# Side-chain changes in a minibinder against a Brassicaceae cystatin domain-containing protein

The target was a cystatin domain-containing protein from Brassicaceae.

Target sequence: MDFSKLTYCSSWKQLDLDDSTMVKEPETNREFIATLANLALTKHNAEYQTSLELGKILRANFYLAAGPVFHISFEVNDPSDDNQTIPYRAVVRYLPGDIEVASCFPRPTS

Starting minibinder: NNKSLKKRLKKIVKKAKYIAYIFKFKLIFEYESAKNAGKEGSEKEIKELKIMIRFINEFMDFLSELEKLVDELN

Backbone model:
């Protein structure tokens, strides 16, 4: 069956950040997702010569291709701009040993 | 050829971890789907999926320990 043809929009699932399906208790999926967001943010900082710091993880959705593709909504803090909180989104393709940051950008506020 | 055997064992363990990881994500996807559906009959499916995810997580821990032992070979 071709799931992308029939149910593409419904093939996304929200990862329960307070569950521990990705990690061993007492850690939560929030810590796992934070690792991915930090990787994306580090790459973003290097590419754009910024010093953004990871803040709160808000939400993570994923779909399955060869492995999960995570869409992560999070906040960053900008020490160079009065430590302002900025909403960000990253797309991370995750396989063990093959993590690819597809994008990492601020989310539009308007 | 201890070095060659060690390298082959590391490669085998890494491949096993990769395969297990793919199965893990498929189970997690089905688990989140069952939770979000909220159907009356899905409680058993949710419980079974969570047990399978716990099992695959334990298996991945086993593979990680095996990889560590292989790294300690001379």
């Amino acid at each position: 069956m071709d799931f992308s043809k029939l149910t593409y929009c419904s093939s996304w699932k929200q990862l329960d950040l307070d569950d521990s399906t990705m990690v061993k208790e007492p850690e939560t999926n929030r810590e796992f997702i934070a690792t991915l967001a930090n990787l994306a943010l580090t790459k973003h900082n290097a590419e754009y010569q910024t010093s953004l710091e990871l803040g709160k993880i808000l939400r993570a959705n994923f779909y399955l291709a060869a492995g999960p593709v995570f869409h992560i909504s999070f906040e960053v803090n900008d020490p160079s701009d009065d430590n302002q909180t900025i909403p960000y989104r990253a797309v991370v393709r995750y396989l063990p040993g093959d993590i690819e940051v597809a994008s990492c950008f601020p989310r539009p506020t308007s | 050829n201890n070095k060659s055997l060690k390298k082959r064992l590391k490669k085998i363990v890494k491949k096993a971890k990769y395969i297990a990881y793919i199965f893990k994500f498929k189970l997690i996807f089905e688990y989140e789907s069952a939770k979000n559906a909220g159907k009356e009959g899905s409680e058993k499916e949710i419980k079974e999926l969570k047990i399978m995810i716990r099992f695959i997580n334990e298996f991945m821990d086993f593979l990680s320990e095996l990889e560590k032992l292989v790294d300690e070979l001379n």

All structures and changes in binding described here were predicted, not measured.

## I28V, F29M and E32K

The first mutant changed I to V at position 28, F to M at 29 and E to K at 32, and was predicted to diminish binding. In the starting binder's first helix, I28 had rested against target T21 and M22, F29 against target S11, K13, F62 and L64, and E32 had hydrogen-bonded to the target's D16 backbone. The mutant could not be placed reliably, so its contacts were unknown. The starting sequence remained the working design.

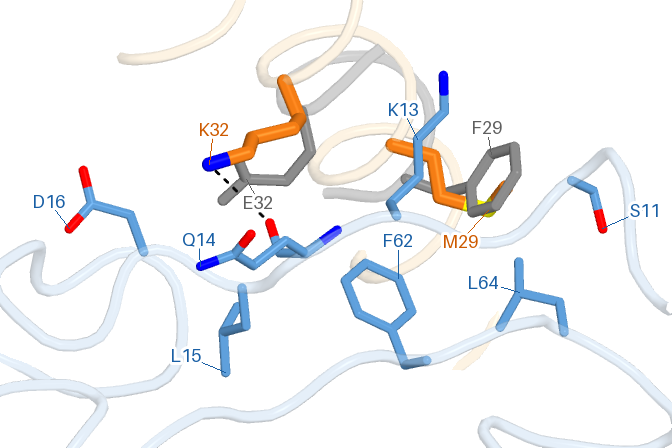
F29M and E32K, with old side chains gray, new ones orange and target residues, including K13, D16 and F62, blue. Here and below, any dashes link polar atoms that lie close in one sampled model; the text counts only contacts that most of the models share.

## F25M

Changing F to M at position 25 was predicted to boost binding. The ring had touched target M22, P68 and Y94; methionine traded Y94 for F62. Binder Y21 also gained contact with target M22, and binder I28 with target F62. A flexible chain may have fitted this hydrophobic patch better than a rigid ring. This became the working design.

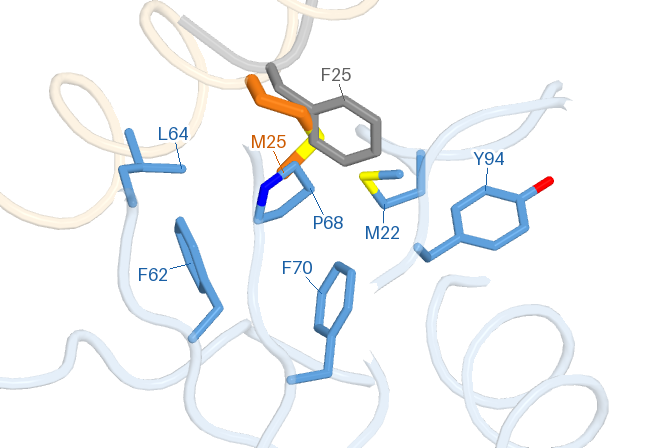
F25M with target M22, F62, P68 and Y94.

## D61F

D to F at position 61, in the second helix, left predicted binding about level. A salt bridge to target K24 disappeared and the ring found no lasting partner, suggesting that the bridge contributed little. The change was not kept.

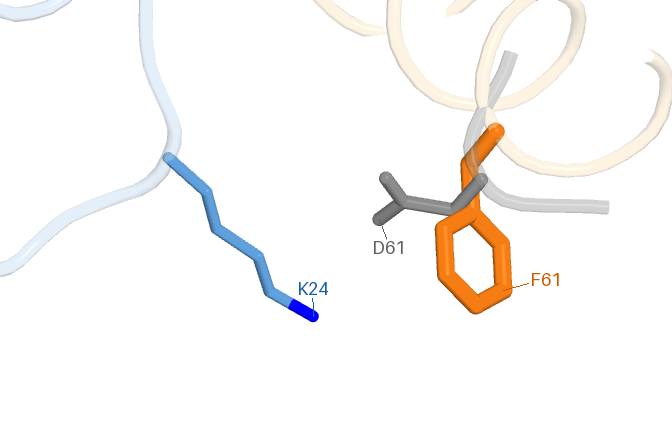
D61F with target K24.

## E30D and K50E

The mutant with E to D at position 30 and K to E at 50 came out behind in the prediction. Position 30 had no persistent target contact in either form, whereas binder K50 had formed a salt bridge with target D19. Replacing that positive charge with a negative one was the likelier cause, though it was not tested alone. Both changes were dropped.

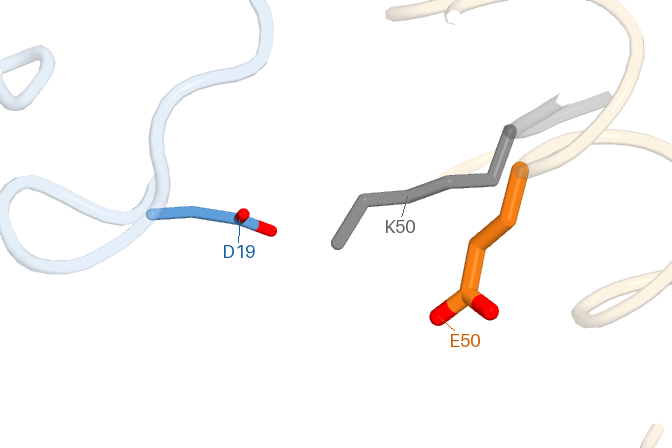
K50E with target D19.

## E58Q

Predicted affinity hardly moved with E to Q at position 58. The glutamate had only grazed target K24, and glutamine made no regular contact, so this charge seemed dispensable. The working design stood.

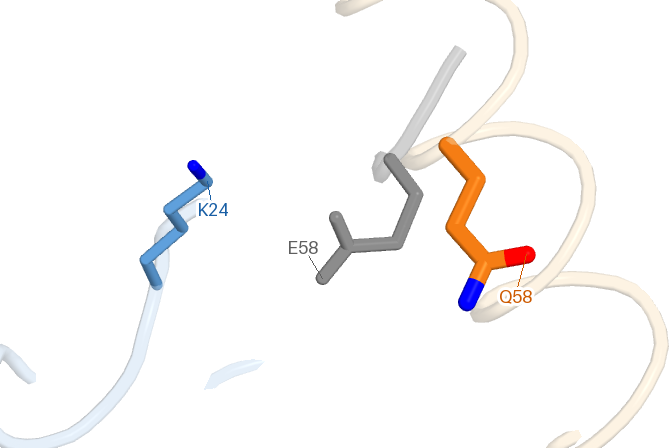
E58Q with target K24.

## N36Y and I53V

N to Y at position 36 and I to V at 53 together made little difference to predicted binding. Tyrosine lost the asparagine's faint contact with target K13, while valine still reached target T21. Neither was adopted.

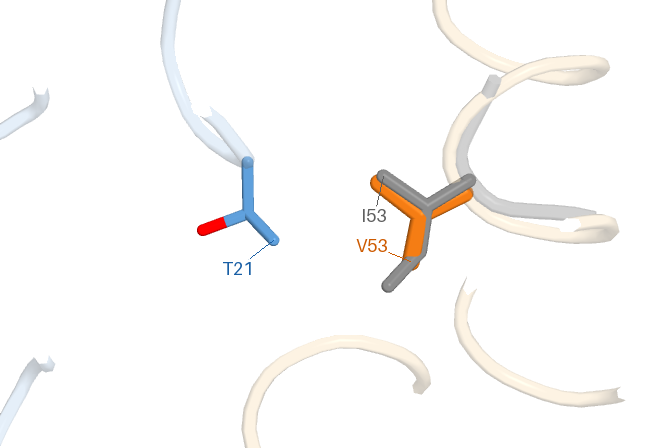
I53V with target T21.

## K26P, E30D and E32R

Combining K to P at position 26, E to D at 30 and E to R at 32 was expected to reduce affinity greatly. Binder K26 had brushed target L64, and binder E32 had touched target F62 and bonded to the D16 backbone. No trustworthy arrangement emerged for the mutant. Proline may have disrupted the first helix, and arginine may have been unwelcome near target K13. All were discarded.

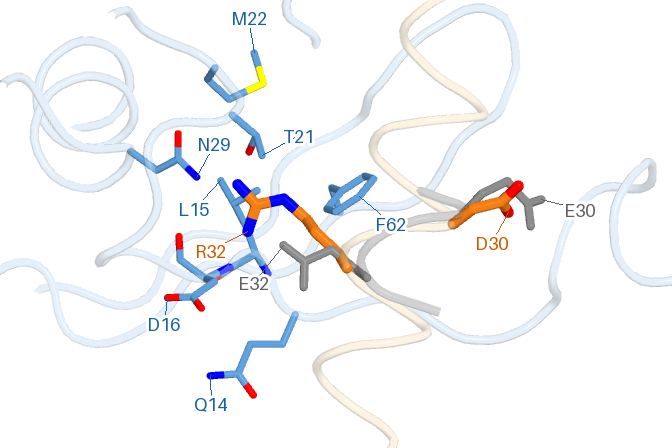
E32R and E30D, laid onto the earlier design's pose, with target L15, D16 and F62.

## Y21L and I22M

With Y to L at position 21 and I to M at 22, the mutant came out far ahead in the prediction. Leucine gave up the tyrosine's hydrogen bond to the target's Y94 backbone but stayed against target P68, Y94 and P96. Isoleucine had only skimmed the target, whereas methionine settled against target L64 and G67. Binder M25 also reached target L64, and binder K17 met target P96. Closer nonpolar packing plausibly outweighed the lost bond, though neither change could be credited alone. Both entered the working design.

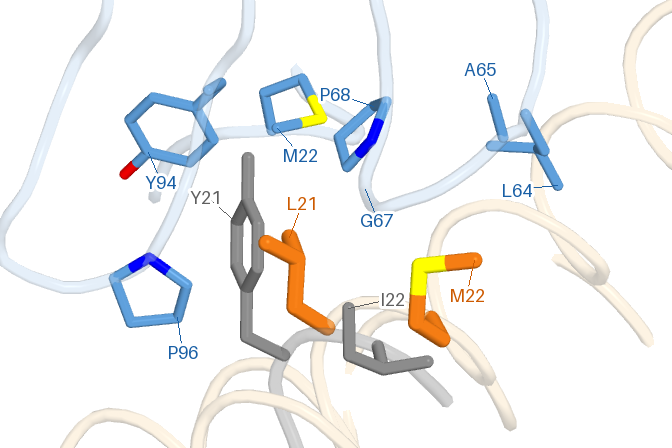
Y21L and I22M with target L64, G67, P68, Y94 and P96.

## K24R, F29Y and K50V

K to R at position 24, F to Y at 29 and K to V at 50 were together predicted to diminish binding sharply. Arginine still lay against target M22. Tyrosine added hydrogen bonds to target S11 but lost the phenylalanine's contacts with target S10 and W12. Valine removed the salt bridge to target D19, a loss shared with the K50E mutant and a possible cause. None was retained.

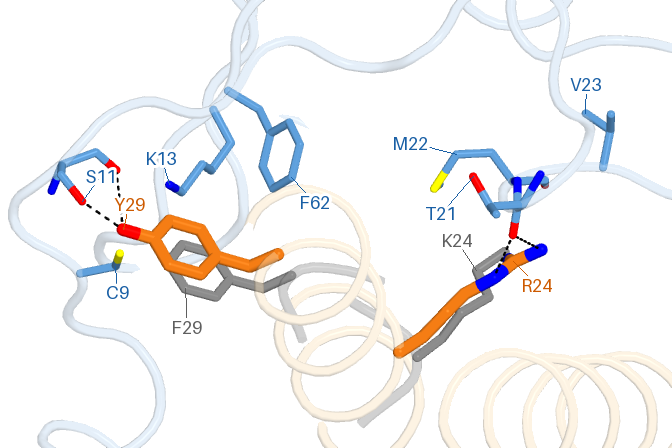
F29Y and K24R with target S11, K13, M22 and F62.

## L21Q, Y31F and R54Q

Changing L to Q at position 21, Y to F at 31 and R to Q at 54 put the mutant far behind in the prediction. Q21 lost contact with target P68, F31 could not hydrogen-bond to target D19, and Q54 gave up a salt bridge to target E25. A polar amide on a hydrophobic patch and a missing hydroxyl were both plausible costs. The mutant was set aside.

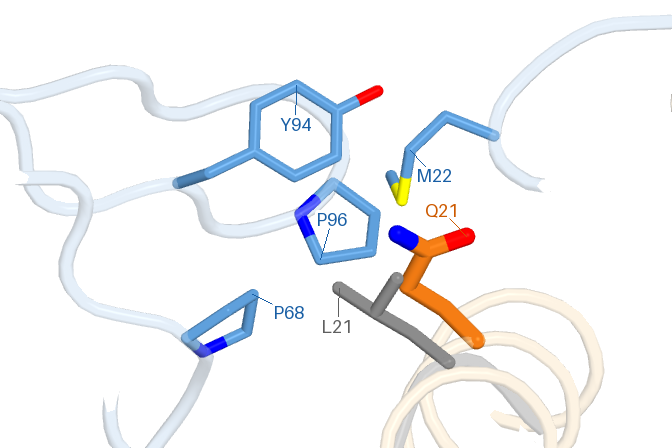
L21Q with target P68, Y94 and P96.

## R54Q, E58S and L73I

R to Q at position 54, E to S at 58 and L to I at 73 were jointly expected to enhance affinity. This time Q54 exchanged the bridge to target E25 for a hydrogen bond to the target's S20 backbone. Position 58 still only grazed target K24, and position 73 stayed off the interface. Binder K24 regained a bond to the target's M22 backbone, and binder N57 met target K24. A closer fit along this target loop may explain the gain, which also suggested that R54Q alone had not sunk the previous mutant. All three joined the working design.

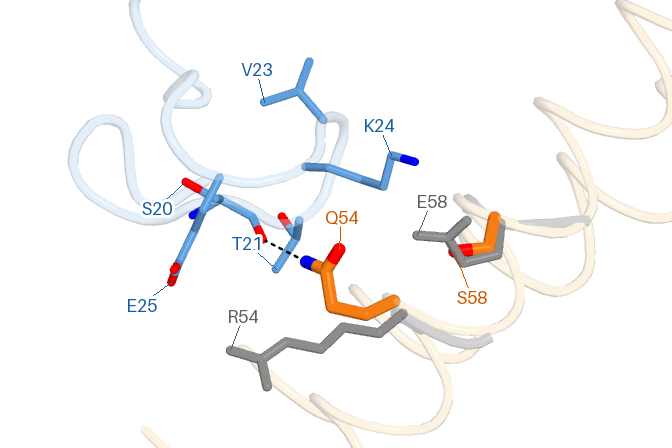
R54Q and E58S with target S20, K24 and E25.

## K24Y

On its own, K to Y at position 24 was expected to reduce affinity severely. Tyrosine still touched target M22, but its hydrogen bond went to the target's T21 backbone instead of M22. Binder Y18, Y31 and E32 lost contacts with target L95, D19 and K13, respectively, suggesting that the bulky ring shifted the helix. Lysine stayed.

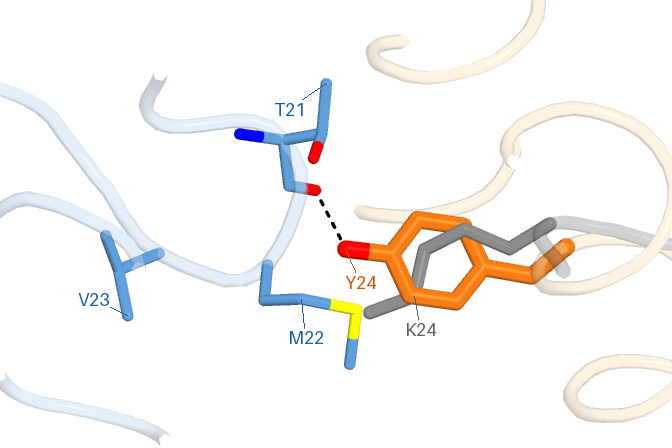
K24Y with target T21, M22 and V23.

## L21I, F29M and E32F

A steep fall in binding was predicted for L to I at position 21, F to M at 29 and E to F at 32. Isoleucine kept the leucine's partners, and methionine traded target C9 for L64. F32 touched target K13 and Q14 but could not bond to the D16 backbone. The contacts did not clearly explain so large a fall. The working design was unchanged.

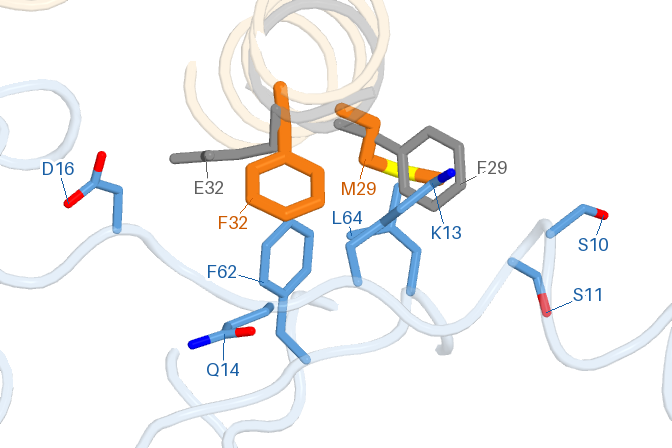
F29M and E32F with target K13, Q14, D16, F62 and L64.

## I28H and D61W

The pairing of I to H at position 28 and D to W at 61 came out far behind in the prediction. Histidine hydrogen-bonded to target T21 but lost contact with target M22, while tryptophan lay against target K24 in place of the salt bridge. Since D61F had been tolerated, polar histidine in a largely hydrophobic site was the stronger suspect. Neither was kept.

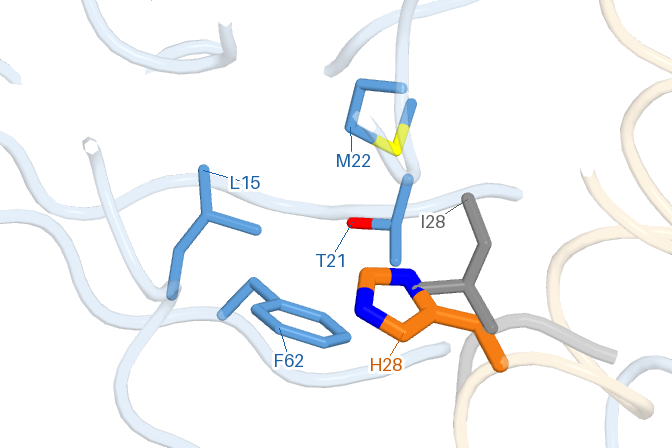
I28H with target T21, M22 and F62.

## I53V

Made alone, I to V at position 53 left expected affinity much the same. Both side chains touched target T21, so the extra carbon apparently mattered little. Isoleucine remained.

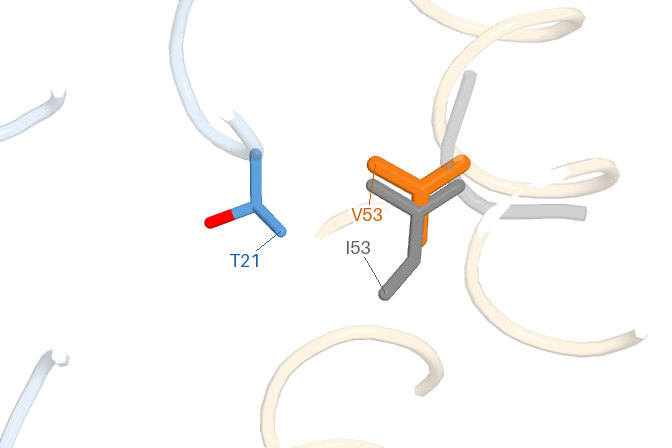
I53V with target T21.

## F29M

F to M at position 29, by itself, was roughly neutral in the prediction and was not adopted. Methionine again exchanged target C9 for L64 while holding S11, K13 and F62. This suggested that the earlier losses with F29M arose from the accompanying changes. Binder E32 also lost its bond to the target's D16 backbone, so that bond alone seemed inessential.

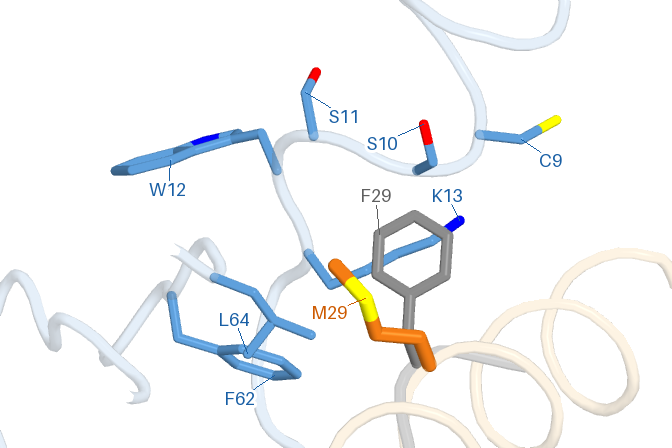
F29M with target C9, S11, K13, F62 and L64.

## What this target wants from a binder

The best design carried Y21L, I22M, F25M, R54Q, E58S and L73I, and came out far ahead of the start in the prediction.

Final sequence: NNKSLKKRLKKIVKKAKYIALMFKMKLIFEYESAKNAGKEGSEKEIKELKIMIQFINSFMDFLSELEKLVDEIN

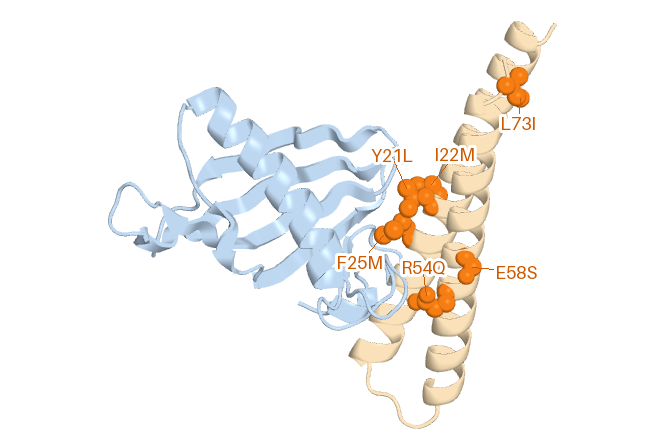
The final complex, with the target pale blue, the binder pale orange and side chains that differ from the start as orange spheres.

The predictions favored nonpolar, nonaromatic side chains at binder positions 21, 22, 25 and 28 (L, M, M and I), covering target M22, F62, L64, P68, Y94 and P96. Binder position 29 accepted F or M.

Around that core, they favored polar partners for the target's loop from D16 to M22: binder Y31 and K50 facing target D19, and binder K24 and Q54 bonding to the loop's backbone. Binder K35 and N57 also held this loop but were never varied. Every mutant that replaced binder E32 fell behind, although none isolated that change. Binder positions 53, 58 and 61 tolerated some substitution.

The clearest thing to avoid was tyrosine at binder position 24. Judging from combined changes, the predictions also disfavored polar residues at 21 or 28, proline within the first helix, and removing the partners of target D19.